# Nanobody variants against a PilZ domain-containing protein

The target is a PilZ domain-containing protein from Paracoccaceae.

Target sequence: MPQMPNEEETRVPLRKSCTLHYPGGILAAETFNISQKGVGIELPSGSQWLNPAAIQSVSIREIGVFDVSVRWKRGTRVGLSFRSQAPAQQTLDSYL

Starting nanobody, numbered sequentially along the chain: EVQLVESGGGLVQAGGSLRLSCVASGIIISRYVIAWYRQPPGNERDWVATIYRDRINYADSVKGRFTVSRDNAKNTLYLQMNSLEPEDTATYYCWDALNFIWGQGTLVTVSS

A model of the two together, with the target as the first chain:
Amino acid sequence: MPQMPNEEETRVPLRKSCTLHYPGGILAAETFNISQKGVGIELPSGSQWLNPAAIQSVSIREIGVFDVSVRWKRGTRVGLSFRSQAPAQQTLDSYL
Amino acid sequence: EVQLVESGGGLVQAGGSLRLSCVASGIIISRYVIAWYRQPPGNERDWVATIYRDRINYADSVKGRFTVSRDNAKNTLYLQMNSLEPEDTATYYCWDALNFIWGQGTLVTVSS
Repeated sequence: MPQMPNEEETRVPLRKSCTLHYPGGILAAETFNISQKGVGIELPSGSQWLNPAAIQSVSIREIGVFDVSVRWKRGTRVGLSFRSQAPAQQTLDSYL
Repeated sequence: EVQLVESGGGLVQAGGSLRLSCVASGIIISRYVIAWYRQPPGNERDWVATIYRDRINYADSVKGRFTVSRDNAKNTLYLQMNSLEPEDTATYYCWDALNFIWGQGTLVTVSS
């Protein structure tokens, strides 16, 4: 299921390489959509062991680094909400 | 252009200590997720530690023995390695998780 928009948010399809950072390591992944408030992540196969609530931040290629919290997980997809990050937010705006 | 340069590797006896440096250019290191990885001879690169702002995470195999620190004025990341074991022998790399840029690595050899 795609990332559900909230009442103020529109999701744009976007496929960028990214890395998820958690206490036990770094996991390479790919975005499938993005908005000003969050990002949809496609996890690689075989990553079911990862508790999405453990994800602390995401680096999205060419956009920036965001502190995050998990919104939802469905199958191999995870929705993350961004905490405010001024420099990365400016670059993100150019993609929306 | 983003560039990371590691230094400080060498030969050390088990139980000893070394401090590695990763000097960055083209980025302000405190604004990025930077990781230390290591590649033992003949093996794949293994994650060692990650720093982002004030958050530092360590692999279980190095926790308590290795410490990451950062000098923002020198745009340099450090890895203090204590209580070294032969299993710590590897080429150590720093890595920019946003730009996917690796340094060239610095070799650490821990003799028994």

All structures and binding effects described here come from computational prediction, and none is measured.

## Facing the target's strands

Problem: What does p.Tyr52Asn do in the binder's CDR2?

Solution: Predicted binding is greatly reduced. Tyr52 rests against target Ser57 and Val65, whereas the Asn variant has no reliable pose. A polar amide probably covers the hydrophobic valine poorly.

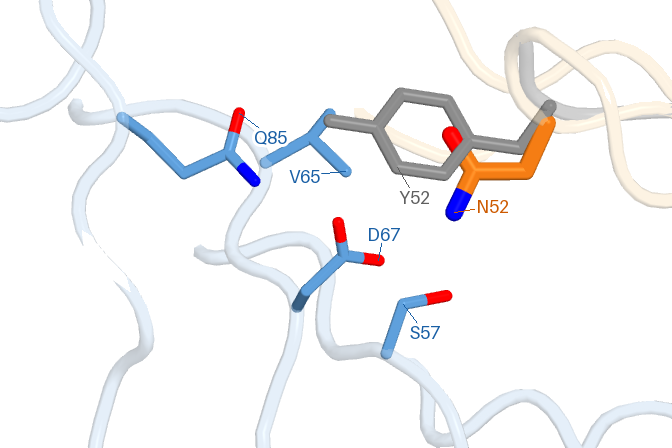
Close-up of p.Tyr52Asn laid onto the earlier pose, with the old side chain gray, the new one orange, and target Ser57, Val65, Asp67 and Gln85 blue. Only one of the repeated predictions is pictured each time, with dashes for its possible hydrogen bonds; the text follows the consensus of the predictions, so the two can differ.

Problem: How does p.Leu98Gly, in CDR3, affect the starting design?

Solution: The mutation is predicted to be strongly deleterious. Leu98 lies against target Ser59, Ile60 and Gly64, and without it the complex cannot be modelled confidently. Glycine presumably leaves this patch uncovered and loosens the loop.

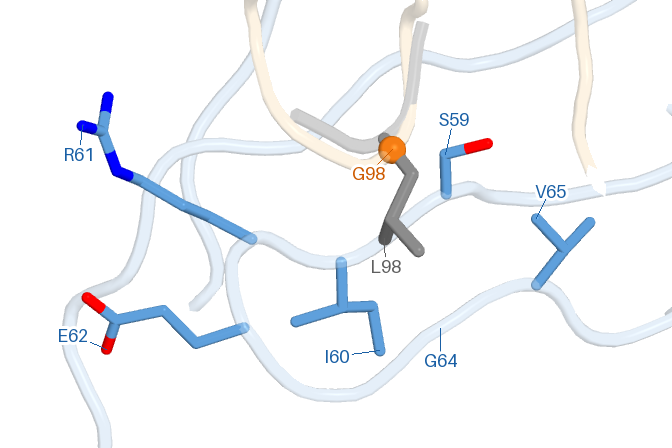
p.Leu98Gly with target Ser59, Ile60 and Gly64.

Problem: What follows from the neighboring mutation, p.Ala97Gly?

Solution: The variant is predicted to bind much more weakly. The backbone of Ala97 hydrogen-bonds to target Thr19, but the Gly variant finds no convincing placement. Glycine could form the same bond, so added flexibility or the missing methyl group is a likelier cause.

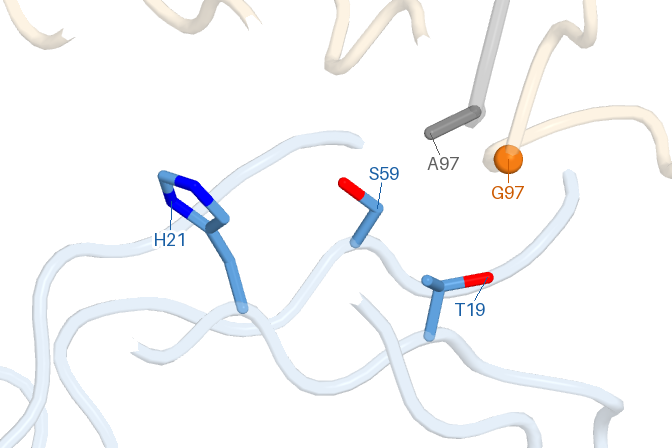
p.Ala97Gly with target Thr19, His21 and Ser59.

Problem: What is the effect of p.Phe100Met, further along CDR3?

Solution: The predicted effect is strongly negative. Phe100 packs against target Ser17, Thr19 and Arg61; with Met, the binding arrangement becomes uncertain. Methionine is also hydrophobic, which suggests that this surface needs the broad, rigid face of a ring.

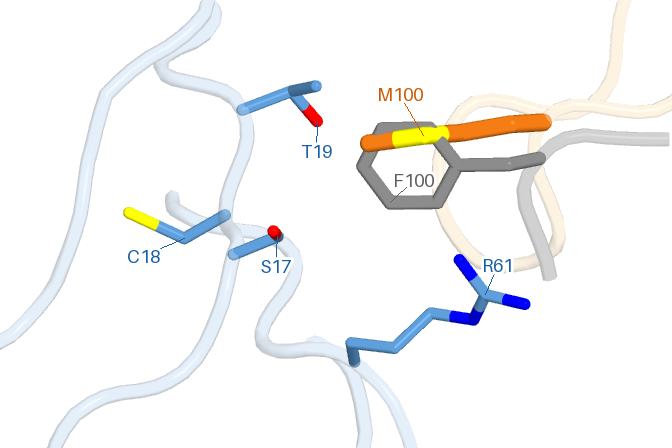
p.Phe100Met with target Ser17, Cys18, Thr19 and Arg61.

## Polar and aromatic side chains of CDR2 and CDR3

Problem: How does the binder respond to p.Arg55Leu in CDR2?

Solution: Predicted binding is reduced. Arg55 lies against target Gln56 and forms a salt bridge with target Asp67. Leucine keeps the packing but lacks the charge, and a new hydrogen bond from binder Tyr52 to that aspartate apparently does not compensate.

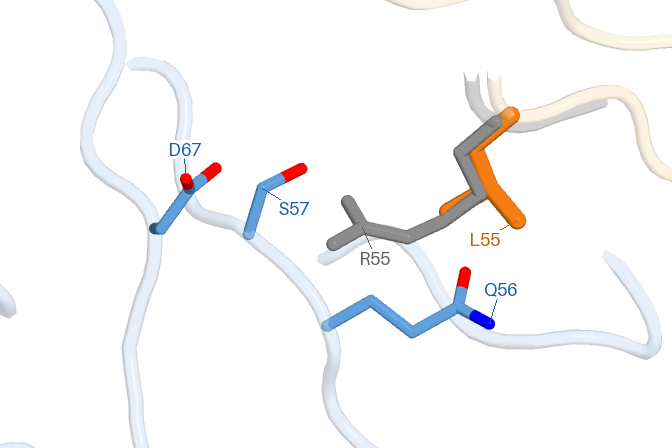
p.Arg55Leu with target Gln56, Ser57 and Asp67.

Problem: What happens with p.Asn99Gly in CDR3?

Solution: A large loss of binding is predicted. Asn99 only grazes target Arg61, yet the Gly variant yields no dependable pose. So light a contact does not explain the result; glycine may unsettle the loop that holds binder Leu98 and Phe100.

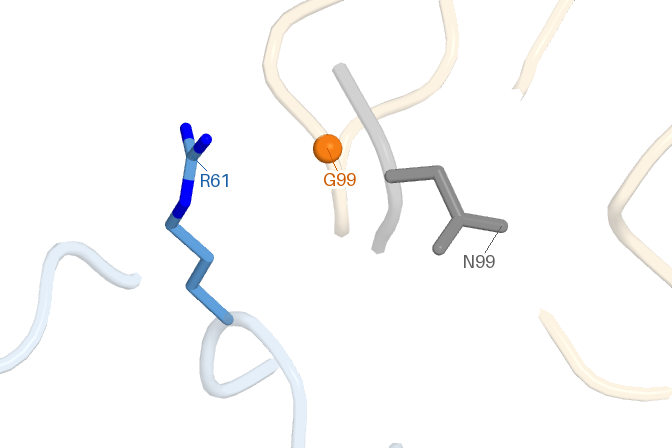
p.Asn99Gly with target Arg61.

Problem: How does p.Thr50Ile, in CDR2, fare?

Solution: It is predicted to be highly deleterious. Thr50 just reaches target Ile26, and the Ile variant cannot be placed with confidence. Although isoleucine suits a hydrophobic neighbor, it may be too large here, or the threonine hydroxyl may matter.

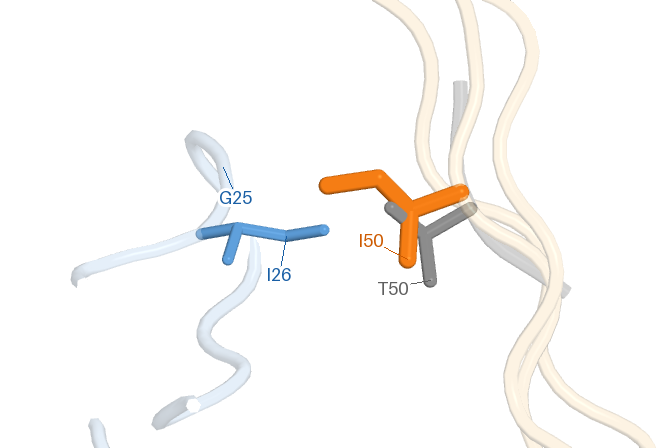
p.Thr50Ile with target Gly25 and Ile26.

Problem: What does p.Tyr52Asp do to the starting design?

Solution: This variant is predicted to bind far more weakly. The tyrosine's packing on target Ser57 and Val65 again gives way to an uncertain pose. Aspartate is a poor partner for valine, and nearby target Asp67 may repel it.

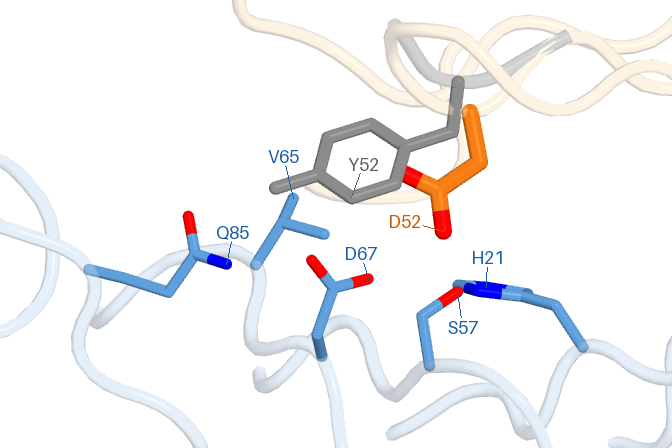
p.Tyr52Asp laid onto the earlier pose, with target Ser57, Val65 and Asp67.

## CDR1 and target Val65

Problem: What comes of p.Val33Ala in CDR1?

Solution: Predicted binding drops sharply. Val33 sits against target His21 and Val65, while the Ala variant has no trustworthy pose. Alanine is probably too short to fill the space between them.

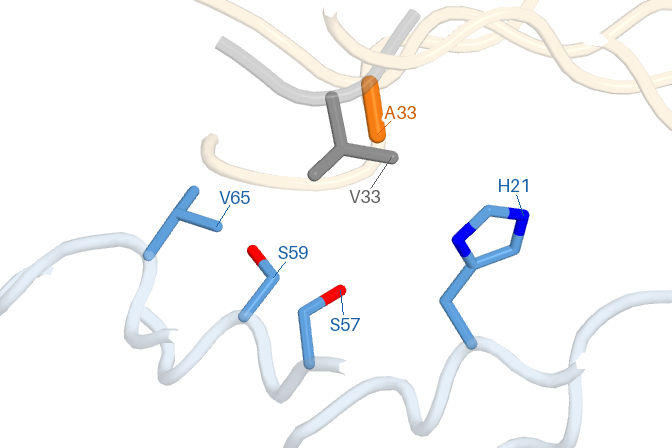
p.Val33Ala with target His21 and Val65.

Problem: How does the adjacent mutation, p.Tyr32Asn, compare with the starting design?

Solution: It is predicted to be beneficial, and the variant becomes the best design so far. Tyr and Asn both merely brush target Val65, and the backbone hydrogen bond from binder Ala97 to target Thr19 is lost. The contacts do not account for the gain.

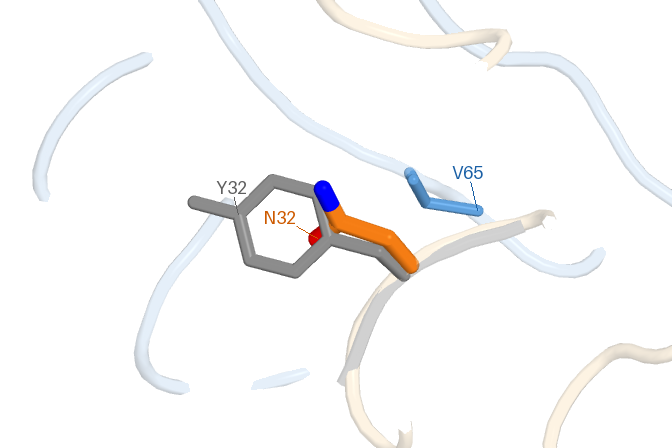
p.Tyr32Asn with target Val65.

## Along CDR2

Problem: With Asn32 in place, what does p.Asn57Leu do?

Solution: The predicted effect is negative and large. Binder Asn57 hydrogen-bonds to target Gln56 and the backbone of target Tyr22, and packs against target Pro23. The Leu variant lacks a credible pose, plausibly because its similarly sized side chain cannot form hydrogen bonds.

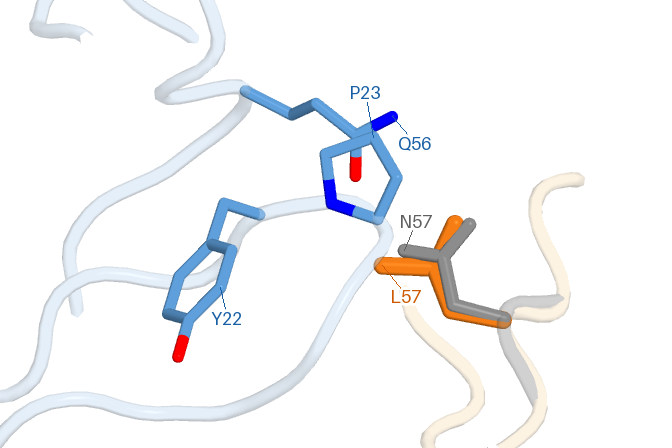
p.Asn57Leu laid onto the earlier pose, with target Tyr22, Pro23 and Gln56.

Problem: What does p.Tyr58Ile do on the same background?

Solution: Predicted binding is improved, and Ile58 joins Asn32 in the best design so far. Tyr58 skims target Pro23, whereas isoleucine makes no lasting target contact. Binder Ala97 regains its backbone hydrogen bond to target Thr19, so the benefit may be indirect.

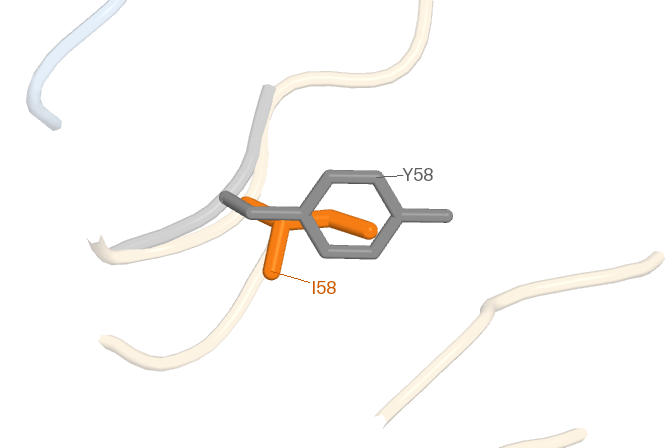
p.Tyr58Ile, with no target residue close enough to be drawn.

Problem: How does p.Tyr52Val affect the design carrying Asn32 and Ile58?

Solution: The variant is predicted to bind more tightly and is now the best design so far. Tyrosine packs on target Ser57 and Val65; valine touches these and target His21 only lightly. Elsewhere, binder Thr50 settles against target Ile26, and binder Ala97 gains a backbone hydrogen bond to target Ser59.

A compact hydrophobic residue may let the surfaces sit closer without the polarity of Asn or Asp, though those are tested on the starting background.

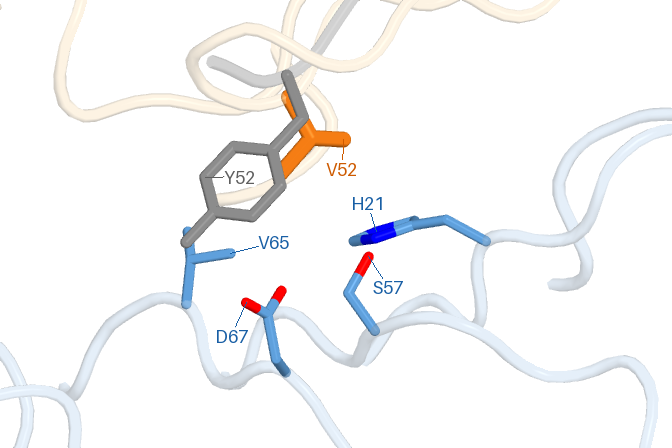
p.Tyr52Val with target His21, Ser57, Val65 and Asp67.

Problem: What does p.Arg55His do with Asn32, Val52 and Ile58 in place?

Solution: Predicted binding is much reduced. Arg55 here hydrogen-bonds to target Gln56 and Ser57 and pairs with target Asp67, but histidine keeps only the packing on Gln56. Binder Asp54 also comes near the like-charged Asp67, and binder Thr50, Ala97 and Phe100 lose contacts. As with leucine, arginine's reach and charge seem to be missed.

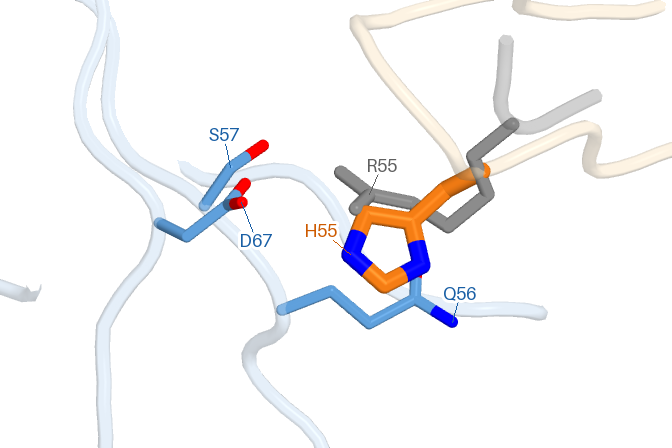
p.Arg55His with target Gln56, Ser57 and Asp67.

Problem: How does p.Thr50Ala compare with the best design so far?

Solution: It is predicted to be deleterious. Thr50 now packs against target Ile26, which alanine scarcely reaches, although binder Trp47 gains contact there. Taken with the isoleucine variant, this suggests a position suited to threonine's intermediate size or its hydroxyl.

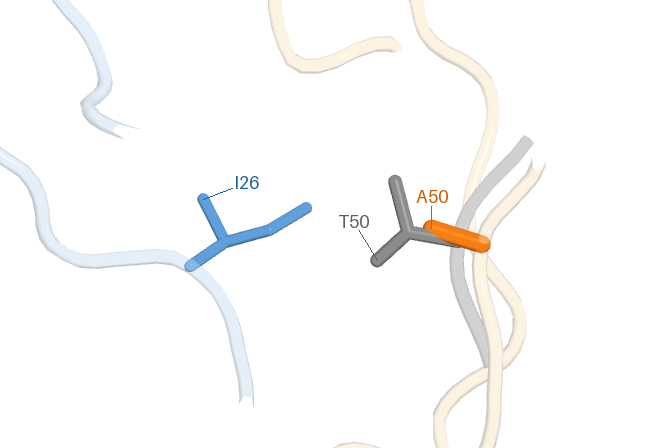
p.Thr50Ala with target Ile26.

## CDR3 near target Thr19 and Ser59

Problem: What is the result of p.Leu98Tyr in the best design so far?

Solution: Much weaker binding is predicted. Like leucine, tyrosine contacts target Ile60 and Gly64, but it trades target Ser59 for Glu62. Binder Trp95 loses its packing on target Thr19, and binder Ala97 its hydrogen bond to Ser59. The ring may displace the loop, so tyrosine appears too large where glycine is too small.

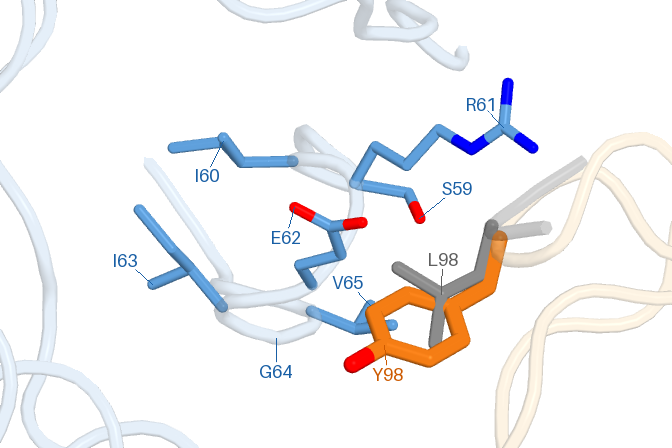
p.Leu98Tyr with target Ser59, Ile60, Glu62 and Gly64.

Problem: What does p.Phe100Gly do in that same design?

Solution: The predicted effect is heavily negative. Phe100 covers target Ser17, Cys18, Thr19 and Arg61, while glycine only grazes Arg61. Binder Ala97 loses its contacts with target Thr19 and Ser59, and binder Arg55 approaches the like-charged target Arg83. New contacts from binder Trp47 and Leu98 do not offset this. Together with the methionine variant, this suggests that the ring anchors CDR3.

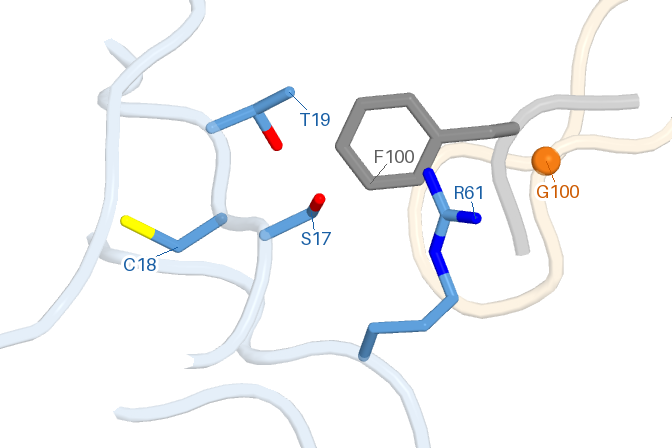
p.Phe100Gly with target Ser17, Cys18, Thr19 and Arg61.

## The interface as a whole

The best design overall carries p.Tyr32Asn, p.Tyr52Val and p.Tyr58Ile. Its predicted binding is greatly improved over the start, and its interface is modelled with confidence.

Final sequence: EVQLVESGGGLVQAGGSLRLSCVASGIIISRNVIAWYRQPPGNERDWVATIVRDRINIADSVKGRFTVSRDNAKNTLYLQMNSLEPEDTATYYCWDALNFIWGQGTLVTVSS

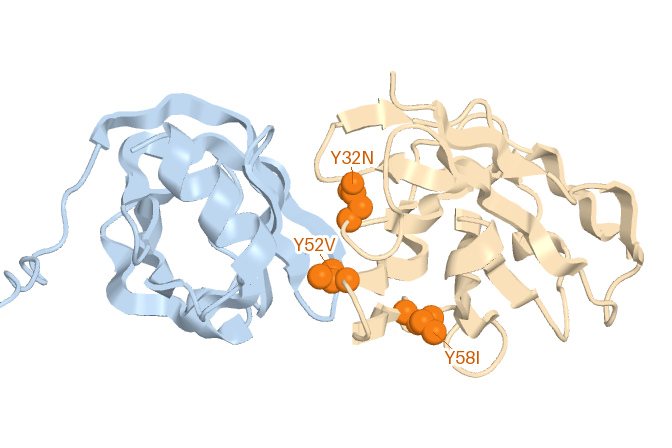
The whole final complex, with the target pale blue, the binder pale orange, and side chains that differ from the start as orange spheres.

On the target's strands, the predictions favor well-fitted hydrophobic side chains: binder Phe100 over target Ser17 to Thr19 and Arg61, Leu98 against target Ser59, Ile60 and Gly64, and Val33 against target His21 and Val65. Binder Ala97 adds backbone hydrogen bonds to target Thr19 and Ser59, and small, partly polar Thr50 suits target Ile26. Binder Trp47, on target Gly24 and Gly25, and Trp95, on target Thr19 and Ile26, also contribute packing but are untested.

Around target Gln56 and Asp67, the predictions favor polar partners. Binder Asn57 supplies hydrogen bonds, and Arg55 supplies both hydrogen bonds and a salt bridge. Binder Arg53, also untested, pairs with Asp67 as well. At the lightly contacting binder positions 32, 52 and 58, Asn, Val and Ile respectively are preferred to tyrosine.

The predictions argue against glycine anywhere from binder position 97 to 100, Asn or Asp at 52, and alanine at 33. They also disfavor Ile or Ala at 50, tyrosine at 98, and giving up the ring at 100, the charge at 55 or the amide at 57.